Substitutions in an antibody Fv designed against a fungal TUDOR domain protein

The site posed a problem of mixed chemistry: a largely polar loop, charges of both signs and scattered hydrophobic side chains all had to be accommodated by one antibody surface. The target was the hypervirulence associated protein TUDOR domain-containing protein from Agaricomycetes, possibly a single domain of it. All structures and effects on binding were computed from predictions of the interface, not measured.

Target sequence: MEIMVEYKKGDHVEYRPIAKGSDNVSHSTGEITNVTEEGGQTKYTIRNDNTGKETTYQPPNIVGRT

Starting Fv: VH: QVQLVQSGAEVKKPGASVKVSCKASGYTFTYYPLNWMRQAPGQGLEWMGWIHPGYGLTDYADKFQGRVTFTLDTSISTAYMELSRLRSDDTAVYYCAREITLKEKRSYWGQGTLVTVSS VL: DVVMTQSPLSLPVTLGQPASISCRSSQSLLLDDEFNDLHWYLQKPGQSPQLLIYKASNRASGVPDRFSGSGSGTDFTLKISRVEAEDVGVYYCMQNLHPPPTFGQGTKLEIK

The predicted pose of the binder on its target:
Amino acid sequence: MEIMVEYKKGDHVEYRPIAKGSDNVSHSTGEITNVTEEGGQTKYTIRNDNTGKETTYQPPNIVGRT
Amino acid sequence: QVQLVQSGAEVKKPGASVKVSCKASGYTFTYYPLNWMRQAPGQGLEWMGWIHPGYGLTDYADKFQGRVTFTLDTSISTAYMELSRLRSDDTAVYYCAREITLKEKRSYWGQGTLVTVSS
Amino acid sequence: DVVMTQSPLSLPVTLGQPASISCRSSQSLLLDDEFNDLHWYLQKPGQSPQLLIYKASNRASGVPDRFSGSGSGTDFTLKISRVEAEDVGVYYCMQNLHPPPTFGQGTKLEIK
């Protein structure tokens, strides 16, 4: 069971930039540049491979390592 | 091979509830959201909501909030959609569909479940 | 909700000829200058919908190269270079950027 997979700085991931969705592909790829804790919740900052933009996401946004 | 197999057709009276199942196979059930859509006869597609089996997170379209509930039985890789207080305009084919990934680039939809609501 | 408007709604076409379907959204579908969150589905008679094009221009697995998608922002087009009998069905565009996901009203393609 892998529903609580943890990621670390340097991991390259496929992720959902928008958590809501249908059965389509609203996925991006990027590198985790920071891992923080906020209110007992882990957050991941990801640098987008295509744009270089860094945005902070919650664990459900991450699909898996690439 | 990814498959989504839905429960069979249902005939219901107004005011009743219906529960449609969607059994998944061929992938890790807890990794990917499932969406629920419906399509009234001769009409287009309507998104009802979404569940992430790994996190138990749900989001319901506003139109269905308060009438629809998504549940899971992860031991058998099955998702359920329950729609209550049925009325005739809930007659539709109901679909579950898995989110696609960059690796697979293919949609997976259940075969659909016709729910007919009539007096 | 984002309104997705397709044109035409009925598209009779001669076998072997090209076809084109327009989809317009009430809001931009461009996410962060990375991609357009606009997708095309085909529902063949008696079947579940199947993905044809994702992110405006990418063919899904197994989709013939006679299908192509283009556009950005609010205006999108699906093209079929040479229509075949198996292409009959209803085509839907769908946006997934602005919750809730919404579909166009469909374009019924049929052979005349």

Numbering is sequential along each chain. Binder residues are labelled VH or VL, and unlabelled residues belong to the target. The starting Fv was the first running best.

Variant 1. VH T101N + VL E34Q replaced a threonine that grazed Glu14 and His27, and a CDR-L1 glutamate hydrogen-bonded to Ser28, Asn48 and Asn50. The modelled variant bound less favorably than the running best. VL Gln34 kept only Asn48 as a partner, VH Asn101 stayed peripheral, and VL Asp32 lost its salt bridge to Lys53. The thinner polar network may explain the decline, although neither substitution was tested alone.

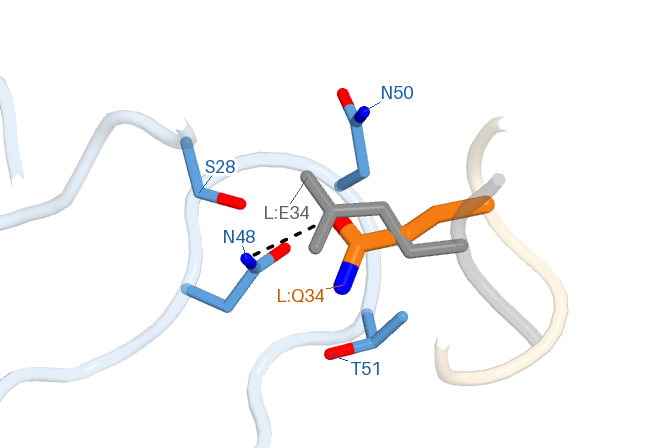
VL E34Q with Ser28, Asn48, Asn50 and Thr51, showing the old side chain in gray, the new in orange and target residues in blue. Dashes in these pictures mark polar contacts in a single prediction; some don't hold up in repeat predictions, and the text doesn't count them.

Variant 2. VH H52W + VL L31R changed a CDR-H2 histidine that brushed Arg16 and Pro60, and a CDR-L1 leucine resting on Pro17 and Ile18. The pair made the Fv a poorer predicted binder. VH Trp52 lay against Ile3, Arg16 and Pro60, while VL Arg31 left its hydrophobic partners to bond with Ser28. VH Tyr55 also lost Met4 and Pro59, so the forfeited packing probably outweighed the gains.

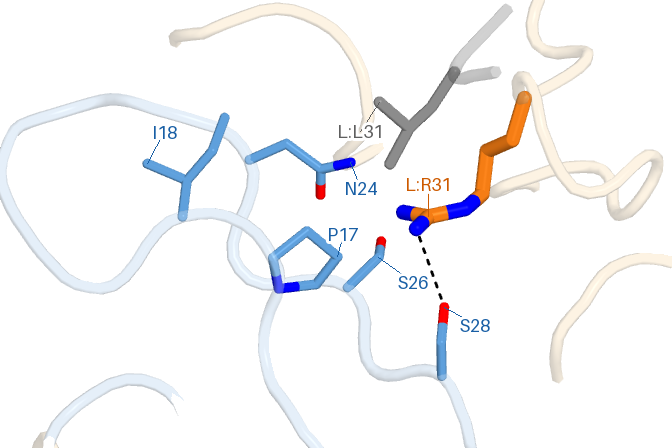
VL L31R with Pro17, Ile18 and Ser28.

Variant 3. VL N96D put a charge on a CDR-L3 residue that hydrogen-bonded to Ser26 and the Ser22 backbone. It left predicted affinity about the same and was not kept. VL Asp96 bonded to the backbone of Asn24 and Val25, but both it and VL Asp37 sat near Asp23. Repulsion among these acids may have cancelled the benefit of the new bonds.

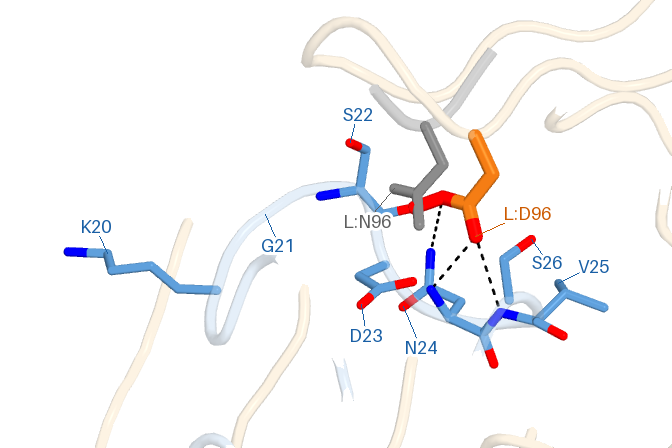
VL N96D with the target loop from Lys20 to Ser26.

Variant 4. VL L97I altered a CDR-L3 leucine in marginal contact with Ile18. Predicted binding improved, and this variant became the running best. VL Ile97 packed against Ile18, suggesting that branching closer to the backbone suited this hydrophobic spot. Elsewhere, VH Tyr31 gained Ile3, while VH Tyr55 lost Met4 and VL Asp32 lost Lys53.

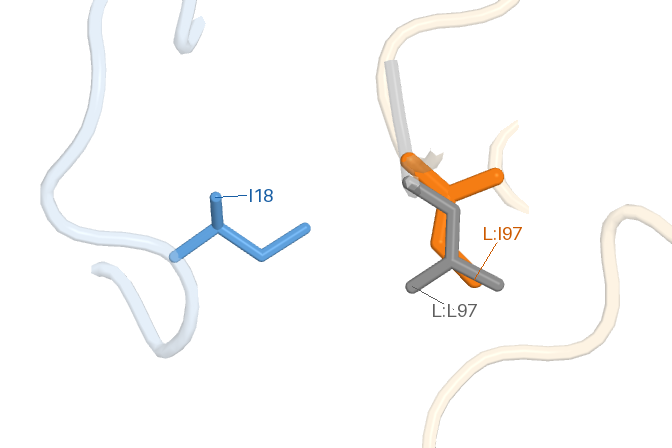
VL L97I with Ile18.

Variant 5. VH T101S removed a methyl group from the CDR-H3 threonine bordering Glu14, His27 and Val63. The variant was computed to underperform the running best. VH Ser101 no longer reached Val63, and VH Tyr31 shifted from Ile3 to Val5. These small changes did not clearly explain the decline.

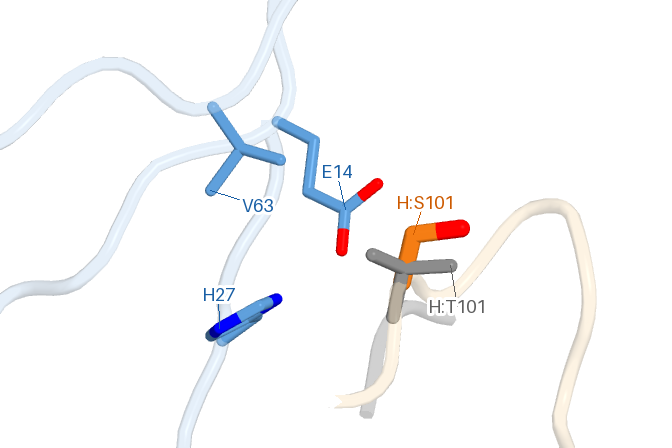
VH T101S with Glu14, His27 and Val63.

Variant 6. VH I100F + VL L31F made two aliphatic residues aromatic, the first lying against Val25 and the second against Pro17 and Ile18. As modelled, the pair appeared to leave binding essentially unaffected, and it was not retained. Both rings kept those packing partners. VL Asp32 regained Lys53, while VL Glu34 lost its bond to Asn50, so gains and losses may have balanced.

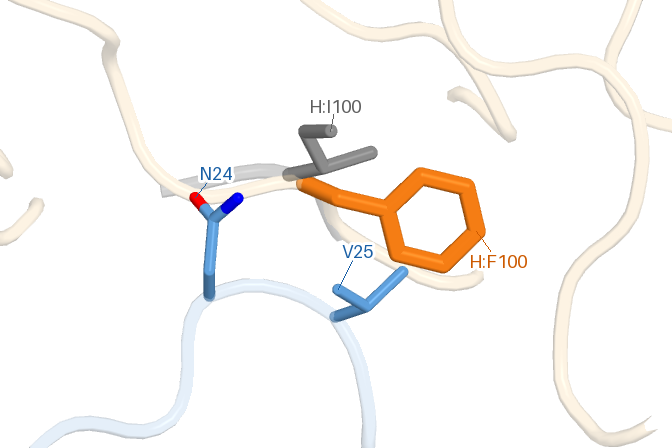
VH I100F with Asn24 and Val25.

Variant 7. VL D37T + VL N96D replaced a CDR-L1 aspartate bonded to Ser26, and the asparagine then bonded to Ser22, Asp23 and Ser26. In the computed complex, this variant bound more favorably, and both substitutions were carried forward. VL Thr37 rested against Ser26, and VL Asp96 bonded to the backbone of Asn24, Val25 and Ser26 and to the Ser26 side chain. A carboxylate is well suited to accepting hydrogen bonds from consecutive backbone amides. Because VL N96D alone had been neutral, removing the acid at VL position 37 plausibly relieved charge crowding near Asp23, though VL D37T was never tested separately.

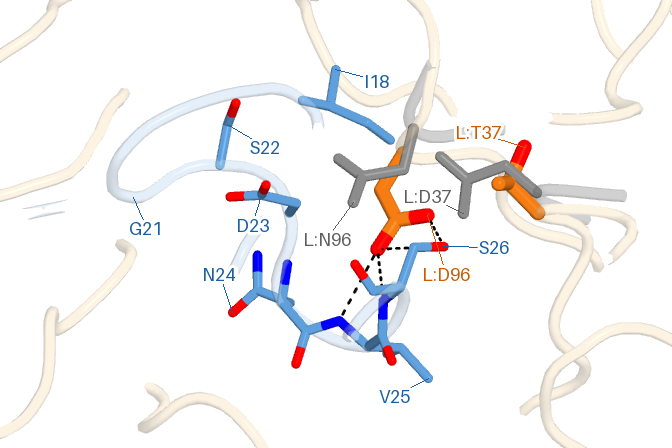
VL D37T + VL N96D with Ile18 and the loop from Gly21 to Ser26.

Variant 8. VH Y55H shrank a CDR-H2 ring that covered Met4, Pro59 and Pro60. Relative to the running best, the Fv was predicted to be a poorer binder. VH His55 retained only a glancing contact with Pro60. The smaller, more polar ring was probably unable to span this hydrophobic patch.

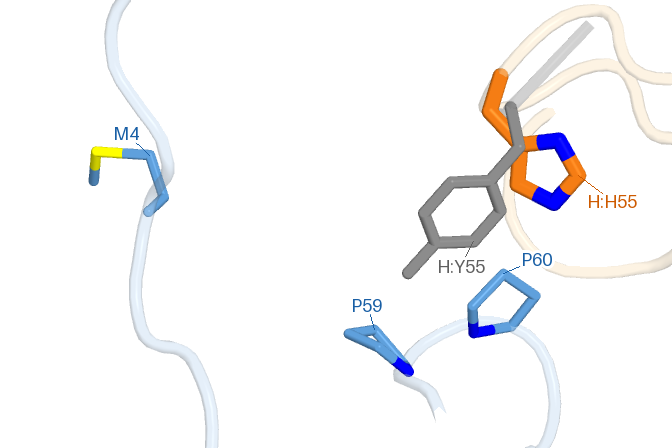
VH Y55H with Met4, Pro59 and Pro60.

Variant 9. VH R98Y + VL K55H exchanged a CDR-H3 arginine that scarcely reached Asn24, and a CDR-L2 lysine bonded to the His27 backbone. The pair lowered predicted affinity. VH Tyr98 made no lasting target contact, VL His55 bonded to the Val25 backbone instead, and VH Pro33 and VH Asn35 both lost Gly21. The loop may have been seated less well, but either substitution could have been responsible.

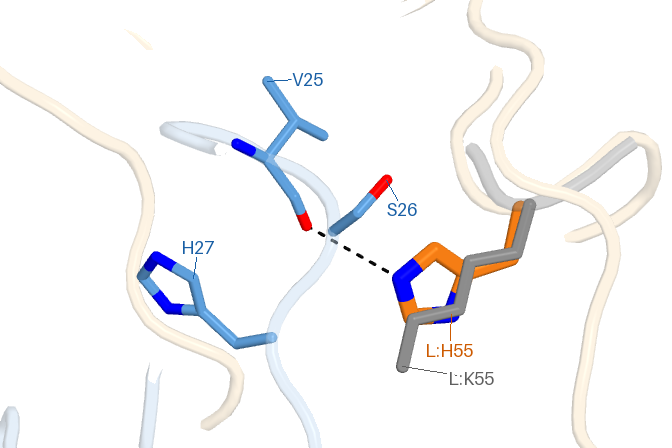
VL K55H with Val25, Ser26 and His27.

Variant 10. VH I100F, now alone, replaced the CDR-H3 isoleucine that lay against Val25 and bonded through its backbone to Asn24 and His27. Computed binding improved, and the substitution joined the running best. VH Phe100 kept the same contacts, while VH Lys103 gained a bond to the Arg65 backbone and VL His39 settled against Ser26. Other contacts were lost, including that of VL Tyr54 with Val25. The larger ring may have filled the space beside Val25 better, but the contacts did not establish a cause.

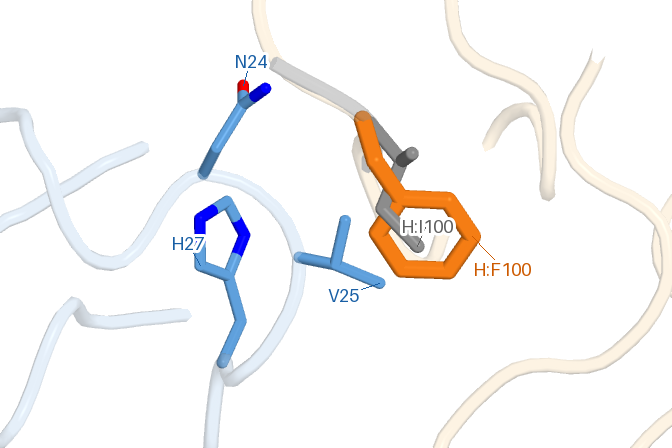
VH I100F with Asn24, Val25 and His27.

Variant 11. VH P33Y enlarged a CDR-H1 residue that touched Arg16 and Gly21. The variant roughly matched the running best in predicted binding and was not adopted. VH Tyr33 kept Arg16 but lost Gly21, while VH Trp47 shifted from Ser22 to Gly21 and VH Trp50 from Lys20 to Ala19. The interface seemed to absorb the ring by trading contacts.

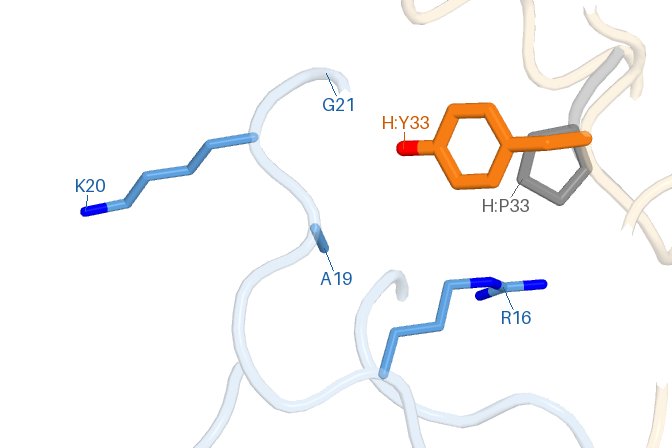
VH P33Y with Arg16, Ala19, Lys20 and Gly21.

Variant 12. VH T101H + VL D96T changed the threonine at the edge of Glu14, His27 and Val63, and the aspartate holding the backbone from Asn24 to Ser26. In the model, the pair appeared to impair binding severely. VH His101 gained a hydrogen bond to Glu14, but VL Thr96 engaged only Asp23. Loss of the backbone bonds was the likelier cause, although the two effects were not separated.

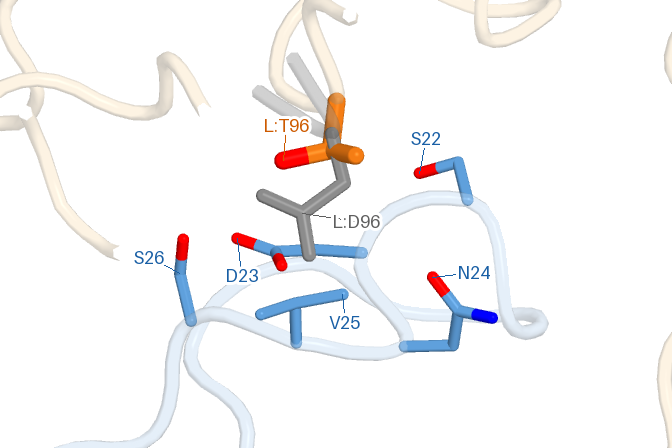
VL D96T with the loop from Ser22 to Ser26.

Variant 13. VH L57I moved the branch point of a CDR-H2 side chain resting on Pro60. The modelled variant bound about as favorably as the running best, which stayed unchanged. VH Ile57 still touched Pro60 and no other contacts changed, suggesting that either shape served here.

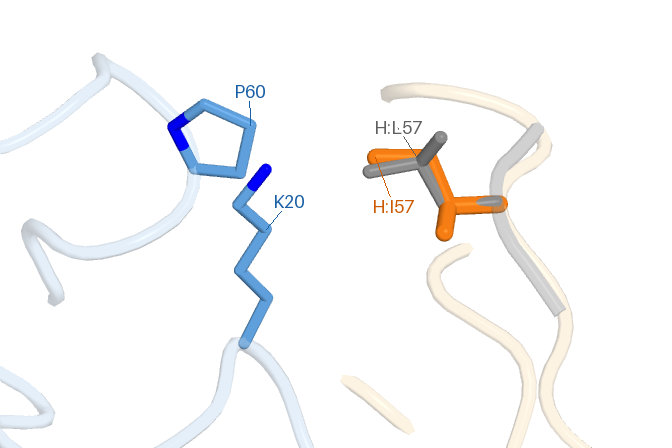
VH L57I with Lys20 and Pro60.

Variant 14. VL H39Y replaced a CDR-L1 histidine that lay against Val25 and Ser26 and hydrogen-bonded to the latter. It made the Fv a far poorer predicted binder. VL Tyr39 touched Val25 and bonded to its backbone but lost Ser26, and VH Pro33 and VH Asn35 lost Gly21. The longer side chain may have displaced the loop, disturbing its fit to both chains.

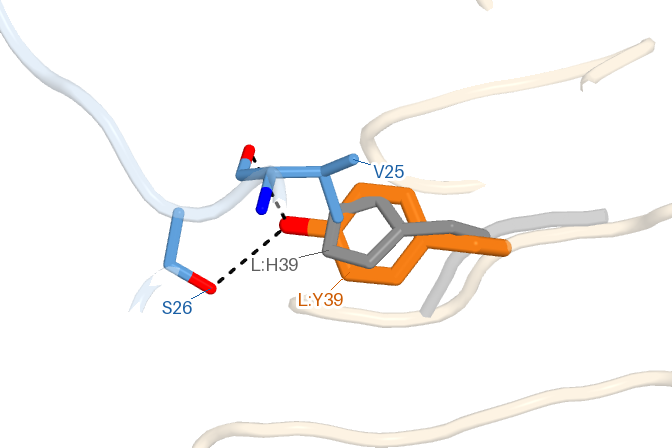
VL H39Y with Val25 and Ser26.

Variant 15. VL D96N restored the starting amide in place of the carboxylate bonded to the backbone of Asn24, Val25 and Ser26. It lowered predicted affinity sharply. VL Asn96 bonded to Asp23 and Ser26 but made none of those backbone bonds. Since the two side chains are nearly the same size, this single substitution pointed to the carboxylate itself as important in this background.

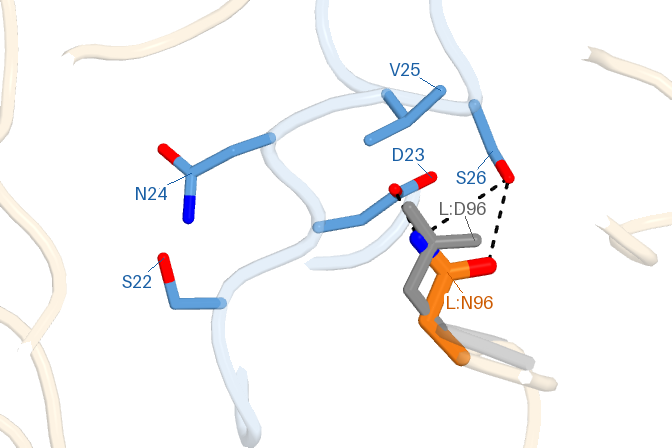
VL D96N with the loop from Ser22 to Ser26.

Variant 16. VH E99K + VL D96Q replaced a CDR-H3 glutamate that formed a salt bridge with Arg16 and bonded to Asn24 and His27, along with the same loop-binding aspartate. The variant was predicted to underperform the running best by a wide margin. VH Lys99 contacted only Asp23, and VL Gln96 merely leaned on Asn24. Arg16 probably repelled the lysine while the backbone bonds were also lost, but each substitution's share remained unknown.

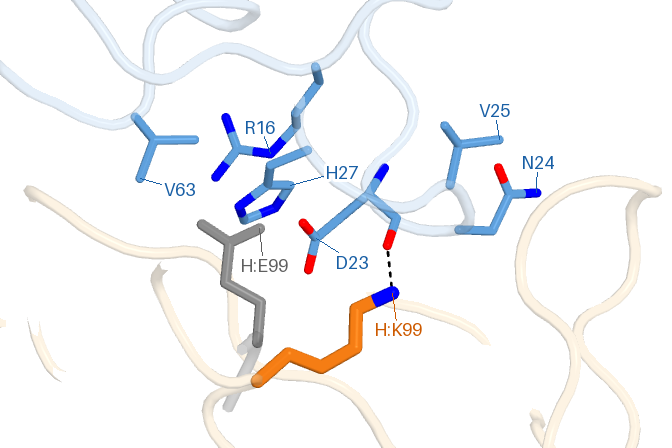
VH E99K with Arg16, Asp23, Asn24 and His27.

The best design overall was variant 10, carrying VH I100F + VL D37T + VL N96D + VL L97I. It was predicted to bind far better than the starting Fv, and its interface was modelled with confidence.

Final Fv: VH: QVQLVQSGAEVKKPGASVKVSCKASGYTFTYYPLNWMRQAPGQGLEWMGWIHPGYGLTDYADKFQGRVTFTLDTSISTAYMELSRLRSDDTAVYYCAREFTLKEKRSYWGQGTLVTVSS VL: DVVMTQSPLSLPVTLGQPASISCRSSQSLLLDDEFNTLHWYLQKPGQSPQLLIYKASNRASGVPDRFSGSGSGTDFTLKISRVEAEDVGVYYCMQDIHPPPTFGQGTKLEIK

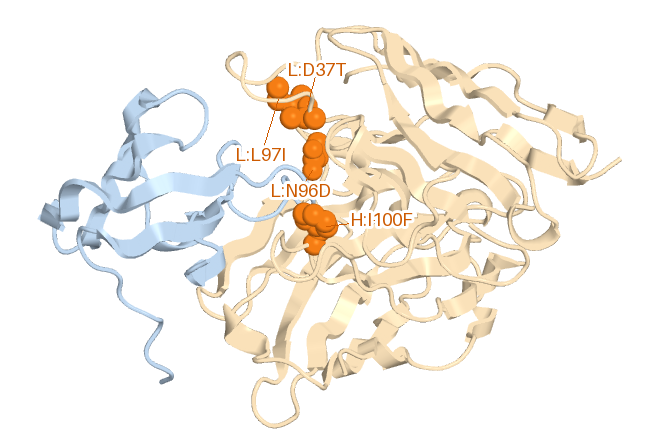
The final complex, with the target in pale blue, the binder in pale orange and side chains that differ from the start as orange spheres.

The predictions favored a binder that held the Gly21 to His27 loop between both chains. The clearest preference was for aspartate at VL position 96, facing the loop backbone, accompanied by neutral VL Thr37 and by VL His39 against Ser26. Hydrophobic contacts were best served by VH Phe100 on Val25, VL Ile97 on Ile18 and VH Tyr55 across Met4, Pro59 and Pro60. The best design also kept VH Glu99 paired with Arg16 and VL Glu34 bonded to Ser28, Asn48 and Asn50, although both were changed only in double variants. VH position 57 accepted leucine or isoleucine, and VH position 33 proline or tyrosine.

The predictions disfavored a neutral residue at VL position 96 once VL Thr37 was present, tyrosine at VL position 39, histidine at VH position 55 and serine in place of VH Thr101. More tentatively, they argued against crowding acids near Asp23, or placing a positive charge opposite Arg16 or the Pro17 and Ile18 patch.